Editing a minibinder against a TFIIS family protein

The target was a transcription elongation factor (TFIIS) family protein from Camelineae.

Target sequence: MAFSDDLPPPPRVNDHVKTRRNRKRRTIKTKQLEELISTATRAAHVARDKGFYIVSPEAIQCVEILRHMRTLPLNARLITKTDGLRVLLFLSKNGNPKIRSESKAVIDHWKSILHTKVH

Starting minibinder sequence: MTEEEFEERKAAFRAEFEAALEGYSPEQRARAMKHFEKGMEEVRKAGFDESLFERQKKYILETIDDLVNAQQ

Predicted starting complex, target first:
């Protein structure tokens, strides 16, 4: 059975190919996703150093990034390539209660994407 | 926003937050108010940033159950 991942690789990301508005899939770049994951992780560490139960700007930032990550136009290749599930699993066990629940929501969403790709 | 506007909005939000704490024990309410003050102090440290104030308000309201049970 043929899977959709036998299609040719996507076009080069820095070309003009991304300029139109009518494309229904606006897959983000690998570096953008890596930066979001890294920023959420750093924010979670700073929030932990301030106390997990203090309502810090860093805890808010982390939660907002996690919520944003659930809405991203991404695919299984980007999720696998960035090693993002490992980071999210760490946050889901070690964050404050809100960071943990939001991390779990991202994990569930990304696993759904991965399941669709594998199938 | 100005410091004057911040204090006015903080006072209004404090009243809203205290009303949302109805039904919690005095100890739970005290813990939540301690976190409320800490969150508002972060807005002050950021120069009374209106965006941070609104984000902090949303976050505080979303996390009431965690705030009333949080031990420092």
């Amino acid at each position: 059975m043929a899977f959709s991942d036998d299609l040719p690789p996507p076009p080069r990301v820095n070309d003009h190919v991304k300029t139109r508005r009518n494309r229904k899939r606006r897959t983000i770049k690998t570096k953008q996703l890596e930066e979001l994951i890294s920023t959420a992780t750093r924010a979670a560490h700073v929030a932990r150093d301030k106390g997990f139960y203090i309502v810090s700007p860093e805890a808010i930032q982390c939660v907002e990034i996690l919520r944003h990550m659930r809405t991203l136009p991404l695919n299984a290749r980007l999720i696998t390539k960035t090693d993002g599930l490992r980071v999210l699993l760490f946050l889901s066990k070690n964050g404050n209660p809100k960071i943990r629940s939001e991390s779990k929501a991202v994990i569930d969403h990304w696993k759904s994407i991965l399941h669709t790709k594998v199938h | 926003m100005t410091e004057e506007e911040f204090e006015e909005r903080k006072a209004a939000f404090r009243a809203e937050f205290e009303a949302a704490l109805e039904g919690y024990s005095p100890e739970q309410r005290a813990r939540a108010m301690k976190h409320f003050e800490k969150g508002m102090e972060e807005v002050r440290k950021a120069g009374f940033d209106e965006s941070l104030f609104e984000r902090q308000k949303k976050y505080i309201l979303e996390t009431i159950d965690d705030l009333v049970n949080a031990q420092q």

All structures and binding effects here were predicted, not measured, and may be mistaken.

1. The first candidate changed H to K at position 35 and Q to M at position 72. The predicted effect was strongly negative. In the parent sequence, H35 on helix 2 had grazed the target's Y53, I54 and V55 loop, and the terminal Q72 had brushed target I54. The edited binder could not be placed reliably on the target, a loss that such faint contacts did not explain.

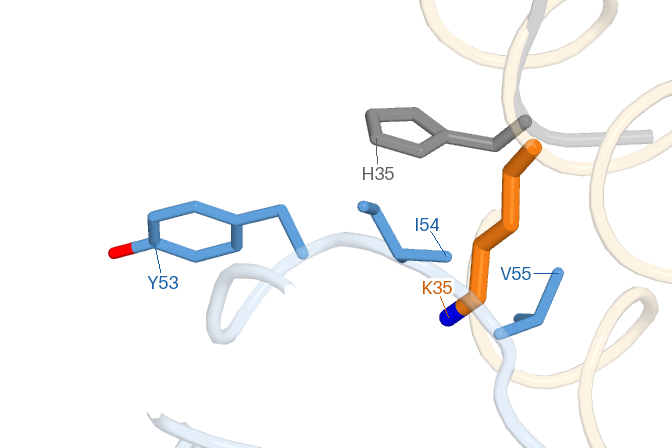
H to K at position 35, overlaid on the parent pose near target Y53, I54 and V55, with the old side chain gray, the new one orange and target residues blue. Here and below, any dashes link polar atoms that lie close in one sampled model; the discussion ignores those that don't recur across predictions.

2. Changing H to V at position 35 and Y to F at position 59 was predicted to impair binding severely. Y59, on helix 3, had rested against target V55, I60, V63 and K98, a largely hydrophobic patch. Phenylalanine kept the ring without its hydroxyl, while valine brought helix 2 a side chain with low helical preference. No dependable complex emerged, and neither edit could be singled out.

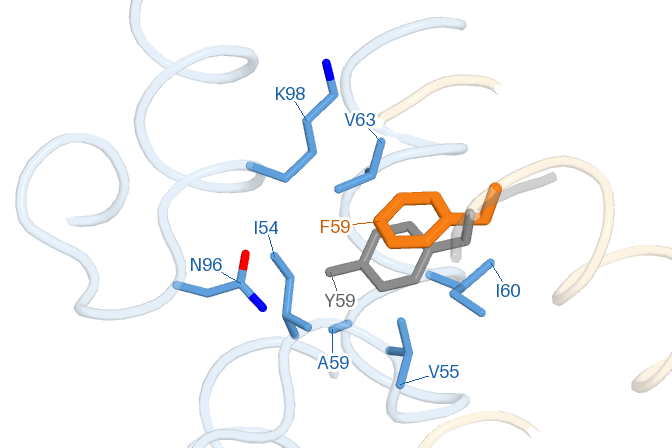
Y to F at position 59, with target V55, I60, V63 and K98.

3. This candidate combined E to Q at position 62, A to F at position 70 and Q to L at position 71. It was predicted to be very harmful. Binder positions 70 and 71, in the tail, had made no lasting contact, whereas E62 on helix 3 had formed a salt bridge with target R67. Neutralizing that charge was a plausible cause, though the new structure was too uncertain to confirm it.

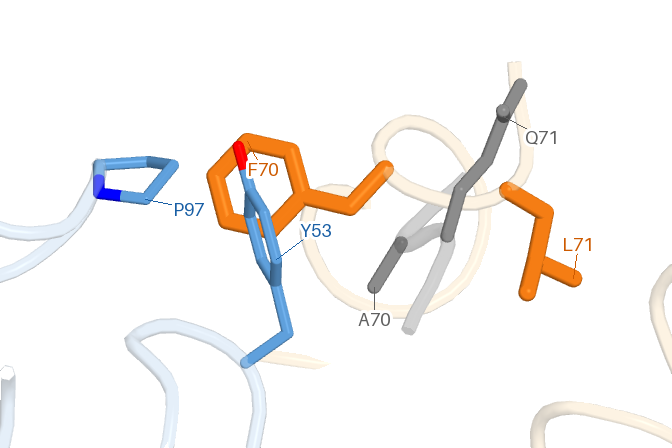
A to F at position 70 and Q to L at position 71, overlaid on the parent pose with target Y53 and P97.

4. Helix 3 received L to M at position 52, Y to F at position 59, E to R at position 62 and D to N at position 66. The predicted effect was sharply negative, leaving no credible binding arrangement. L52 and D66 had leaned on target P57 and P97, respectively. Arginine at position 62 may have been repelled by target R67, but every edit disturbed an interface residue.

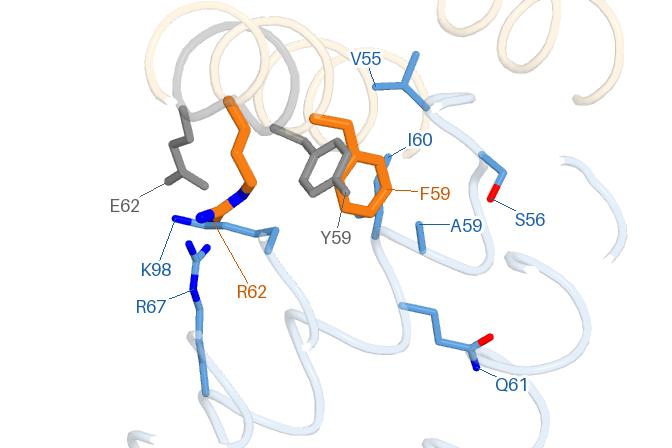
Y to F at position 59 and E to R at position 62, overlaid on the parent pose with target I60, R67 and K98.

5. The edits L to F at position 61 and N to E at position 69 were predicted to be helpful. Neither site, on helix 3 and in the tail respectively, held a steady contact with the target before or after, so the contacts offered no explanation. This candidate became the parent sequence.

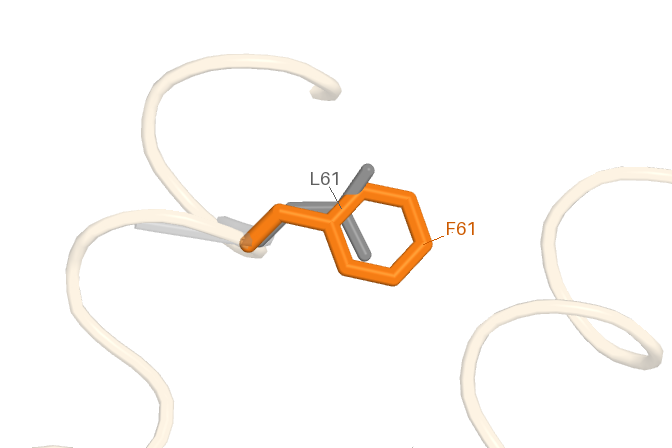
L to F at position 61, with no target residue near enough to draw.

6. Next came Q to M at position 56, I to L at position 60 and L to F at position 67, together predicted to be harmless but of no clear benefit. On helix 3, M56 reached target V55 and I60, where Q56 had met only the latter. Binder position 60 stayed against target V55, and position 67 against target I54 and V55, suggesting some tolerance for different hydrophobic shapes. The backbone of binder E62 also gained a hydrogen bond to target K98. The edits were not kept.

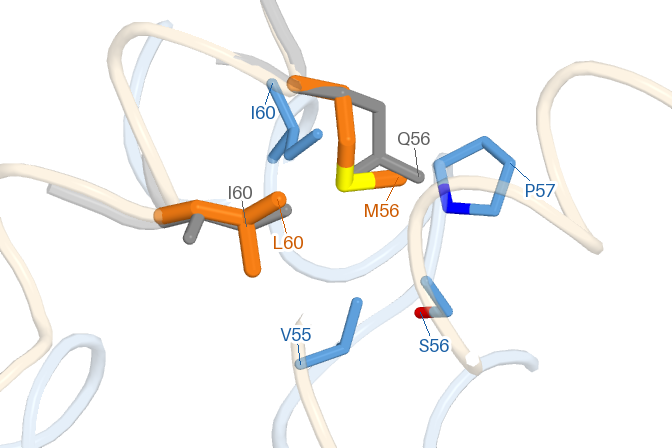
Q to M at position 56 and I to L at position 60, with target V55, S56, P57 and I60.

7. A candidate with G to R at position 39, E to Y at position 62 and D to G at position 66 was predicted to impair binding greatly. Its placement was unresolved. G39 on helix 2 had lain just within reach of target V55, where arginine might have been crowded. Tyrosine removed the charge facing target R67, and glycine removed the side chain that had met target P97.

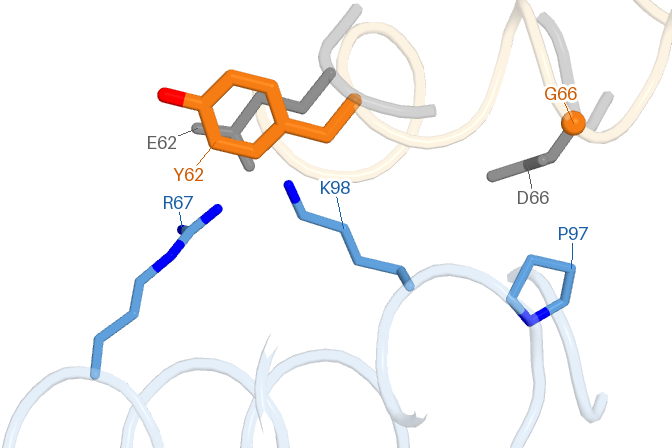
E to Y at position 62 and D to G at position 66, overlaid on the parent pose with target R67, P97 and K98.

8. The edits were K to G at position 38, R to L at position 55, Q to D at position 56 and D to W at position 66. Their predicted effect was heavily negative. R55 on helix 3 had both lain against target I60 and paired with target E64. Leucine could not supply that charge, and aspartate at position 56 put an acid beside hydrophobic target I60. Without a trustworthy complex, these remained possible causes only.

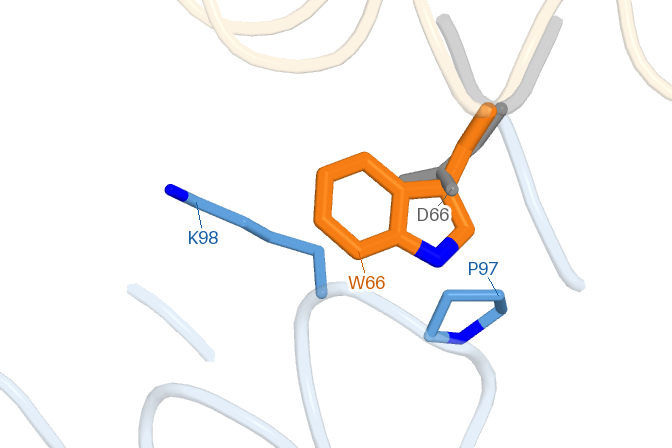
D to W at position 66, overlaid on the parent pose with target P97 and K98.

9. Pairing E to Q at position 62 with L to F at position 67 was predicted to be very harmful, and gave no reliable fit. L67 had nestled against target I54 and V55, and phenylalanine had been tolerated there in candidate 6, albeit alongside other edits. Suspicion therefore fell on glutamine, which resembled glutamate in size but could not form the salt bridge to target R67.

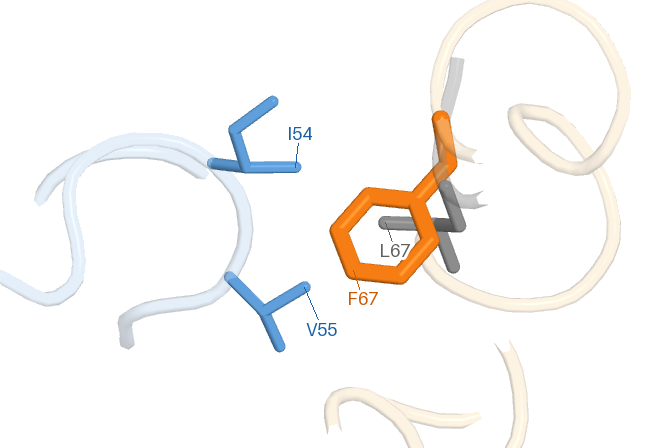
L to F at position 67, overlaid on the parent pose with target I54 and V55.

10. This candidate carried G to K at position 39, R to A at position 55, K to E at position 58 and E to D at position 62. It was predicted to impair binding badly. Binder K58 had sat near the like-charged target R67, so an acid there made chemical sense. However, alanine gave up the pairing with target E64, and the shorter aspartate may have fallen short of target R67. No clear binding mode remained to separate these effects.

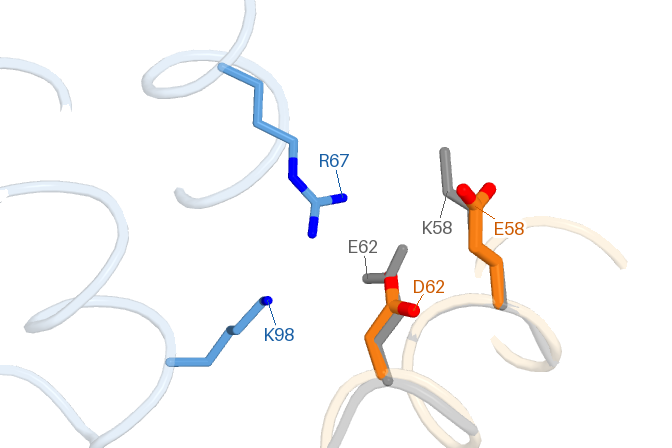
E to D at position 62 and K to E at position 58, overlaid on the parent pose with target R67 and K98.

11. For H to S at position 35, I to M at position 60 and Q to L at position 72, the predicted effect was positive. S35 skimmed target V55, where histidine had also reached target I54. Binder position 60 lost its steady contact with target V55, and position 72 lost a hydrogen bond to the backbone of target G51. These thinner contacts did not account for the gain. The candidate became the parent sequence.

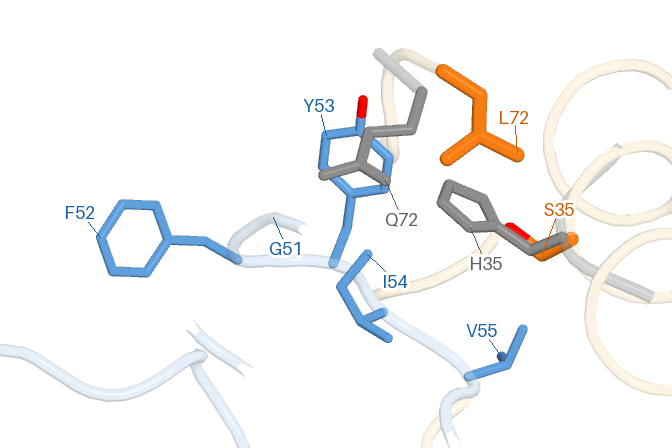
Q to L at position 72 and H to S at position 35, with target G51 through V55.

12. Changing K to R at position 58, E to R at position 62 and L to T at position 72 had a strongly negative predicted effect. The binder adopted a different pose, in which none of the edited residues steadily engaged the target. The salt bridge from E62 to target R67 was gone, and repulsion between the new arginines and R67 may have displaced helix 3.

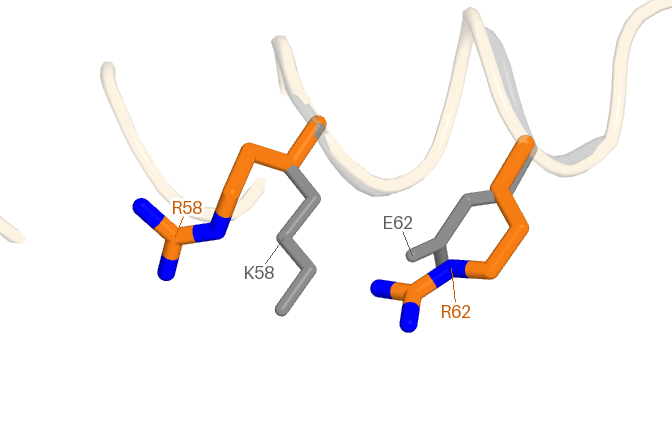
E to R at position 62 and K to R at position 58, with the old binder overlaid on the new pose and no target residue near enough to draw.

13. The edits L to E at position 52, Y to K at position 59 and L to K at position 67 were predicted to be highly harmful. L52 had covered target P57, and L67 had lightly met target V55. Y59 had lain against target I60 and K98 while hydrogen bonding to target N96 and the I54 backbone. No convincing complex formed, probably because burying charges against mostly nonpolar surface was costly.

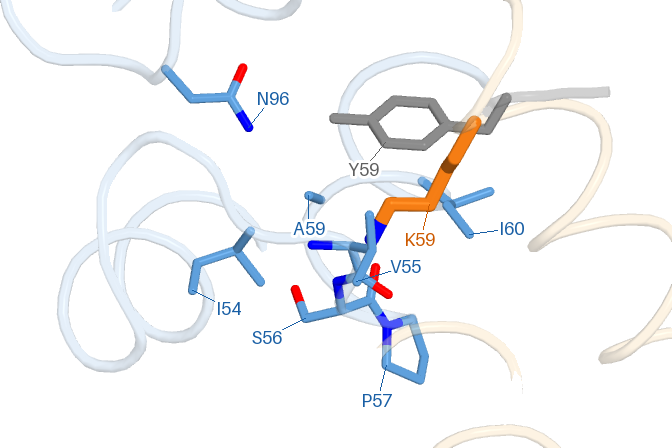
Y to K at position 59, overlaid on the parent pose with target I54, V55, I60 and N96.

14. With R to L at position 55 and Q to V at position 71, the predicted effect was markedly negative. Leucine kept the contact with target I60 but lost the salt bridge to target E64, while V71 just reached target Y53. The pose shifted: binder K38 met target I54, binder E42 leaned on target K50, and Y59 traded its hydrogen bond to the target's I54 backbone for one to E64. Hydrophobic contact alone seemed insufficient at position 55, although the tail edit could have contributed.

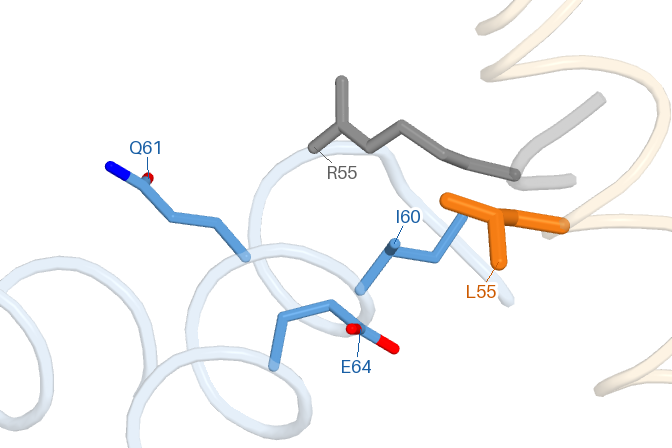
R to L at position 55, with target I60, Q61 and E64.

15. This candidate introduced A to K at position 19, S to F at position 35, K to L at position 38 and L to Q at position 72. It was predicted to impair binding substantially. Positions 19, on helix 1, and 72 stayed out of the interface. F35 settled onto target I54 and V55, and L38 grazed target Y53 and V55. Meanwhile R55 lost contact with target I60, and D66 with target P97, suggesting that bulk on helix 2 unseated helix 3.

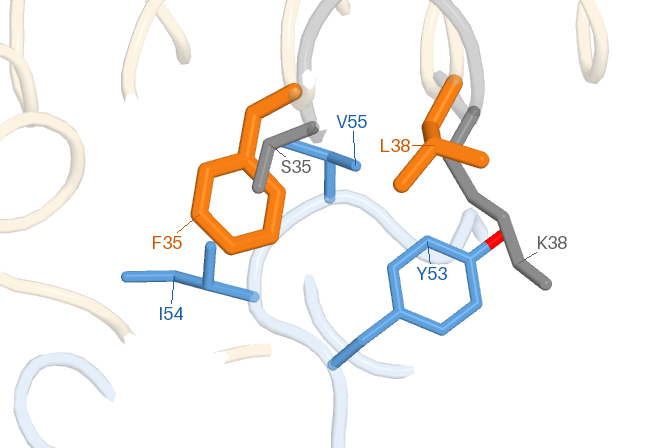
S to F at position 35 and K to L at position 38, with target Y53, I54 and V55.

16. Together, K to D at position 38, Y to V at position 59 and E to S at position 62 were predicted to be severely harmful. The binder's position became uncertain. K38 had only brushed target V55, so the helix 3 edits were likelier causes. Valine was perhaps too short to span target I60 and K98, and serine offered target R67 no opposite charge.

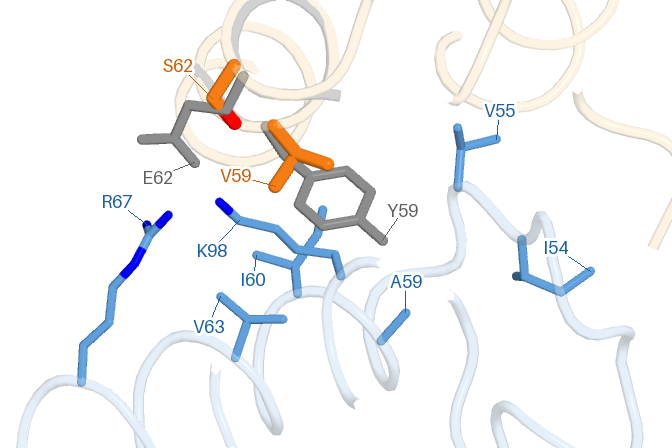
Y to V at position 59 and E to S at position 62, overlaid on the parent pose with target I60, R67 and K98.

17. The edits R to E at position 55, A to R at position 70 and L to Y at position 72 had a large negative predicted effect, with no well-defined complex. Neither tail position had been in steady contact with the target. The charge reversal at position 55 was the simplest explanation, since it would turn attraction to target E64 into repulsion.

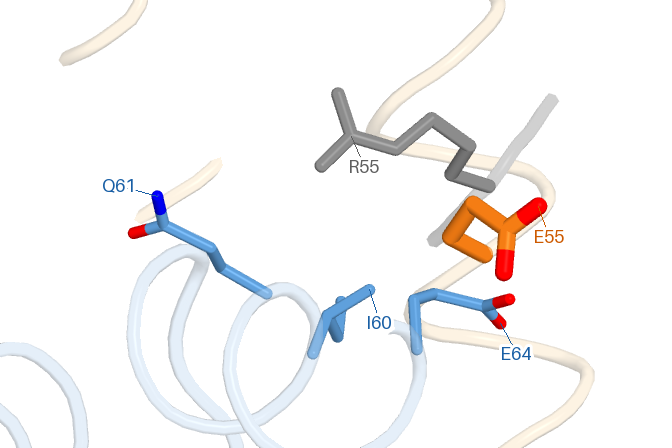
R to E at position 55, with target I60, Q61 and E64.

18. This candidate combined A to S at position 20, S to R at position 35, Q to M at position 56 and Y to M at position 59. It was predicted to improve binding and was kept. S20 on helix 1 stayed clear of the target, and R35 only skimmed target V55. M56 gave up a hydrogen bond to the target's V55 backbone but lay across V55, S56 and I60. M59 shed tyrosine's hydrogen bonds and fitted against target I60, V63 and K98. Elsewhere, E62 gained a salt bridge to target K98, and binder T63 and L72 reached target I54. Flexible methionines may have allowed a closer fit, though no edit was tested alone.

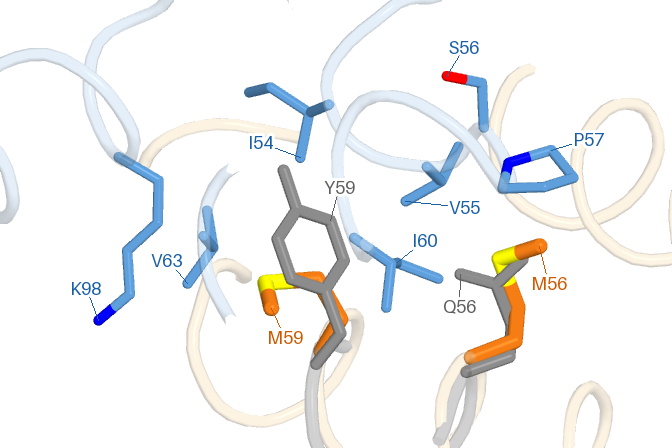
Y to M at position 59 and Q to M at position 56, with target V55, S56, I60, V63 and K98.

Candidate 18 was the best design, with a strongly positive predicted effect relative to the start. Its accumulated edits gave it S20, R35, M56, M59, M60, F61, E69 and L72.

Final sequence: MTEEEFEERKAAFRAEFEASLEGYSPEQRARAMKRFEKGMEEVRKAGFDESLFERMKKMMFETIDDLVEAQL

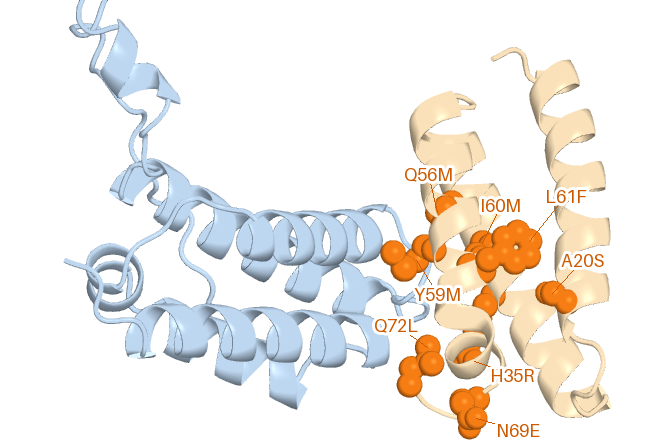
The final complex, with the target pale blue, the binder pale orange and side chains that differ from the start as orange spheres.

The predictions favored a binder whose helix 3 laid a hydrophobic face across target I54, V55, P57, I60 and V63. In the confidently modelled final interface, binder L52, M56, M59, M60 and L67 supplied that face, with long, flexible side chains suiting positions 56 and 59. Binder T63 and D66 extended it toward target K98 and P97, and L72 met target Y53 and I54. From helix 2, K38 and E42 rested against target F52, with E42 also pairing with target K50.

Around this center, the predictions favored matched charges: arginine at binder position 55 for target E64, and glutamate at position 62 for target R67 and K98. Every candidate that replaced either fared far worse, even with glutamine or aspartate at position 62, although other edits were always present. With the same caution, the predictions argued against charges at binder positions 52, 56, 59 and 67, phenylalanine or valine at position 59, long basic side chains at position 39, and replacing K38 or D66.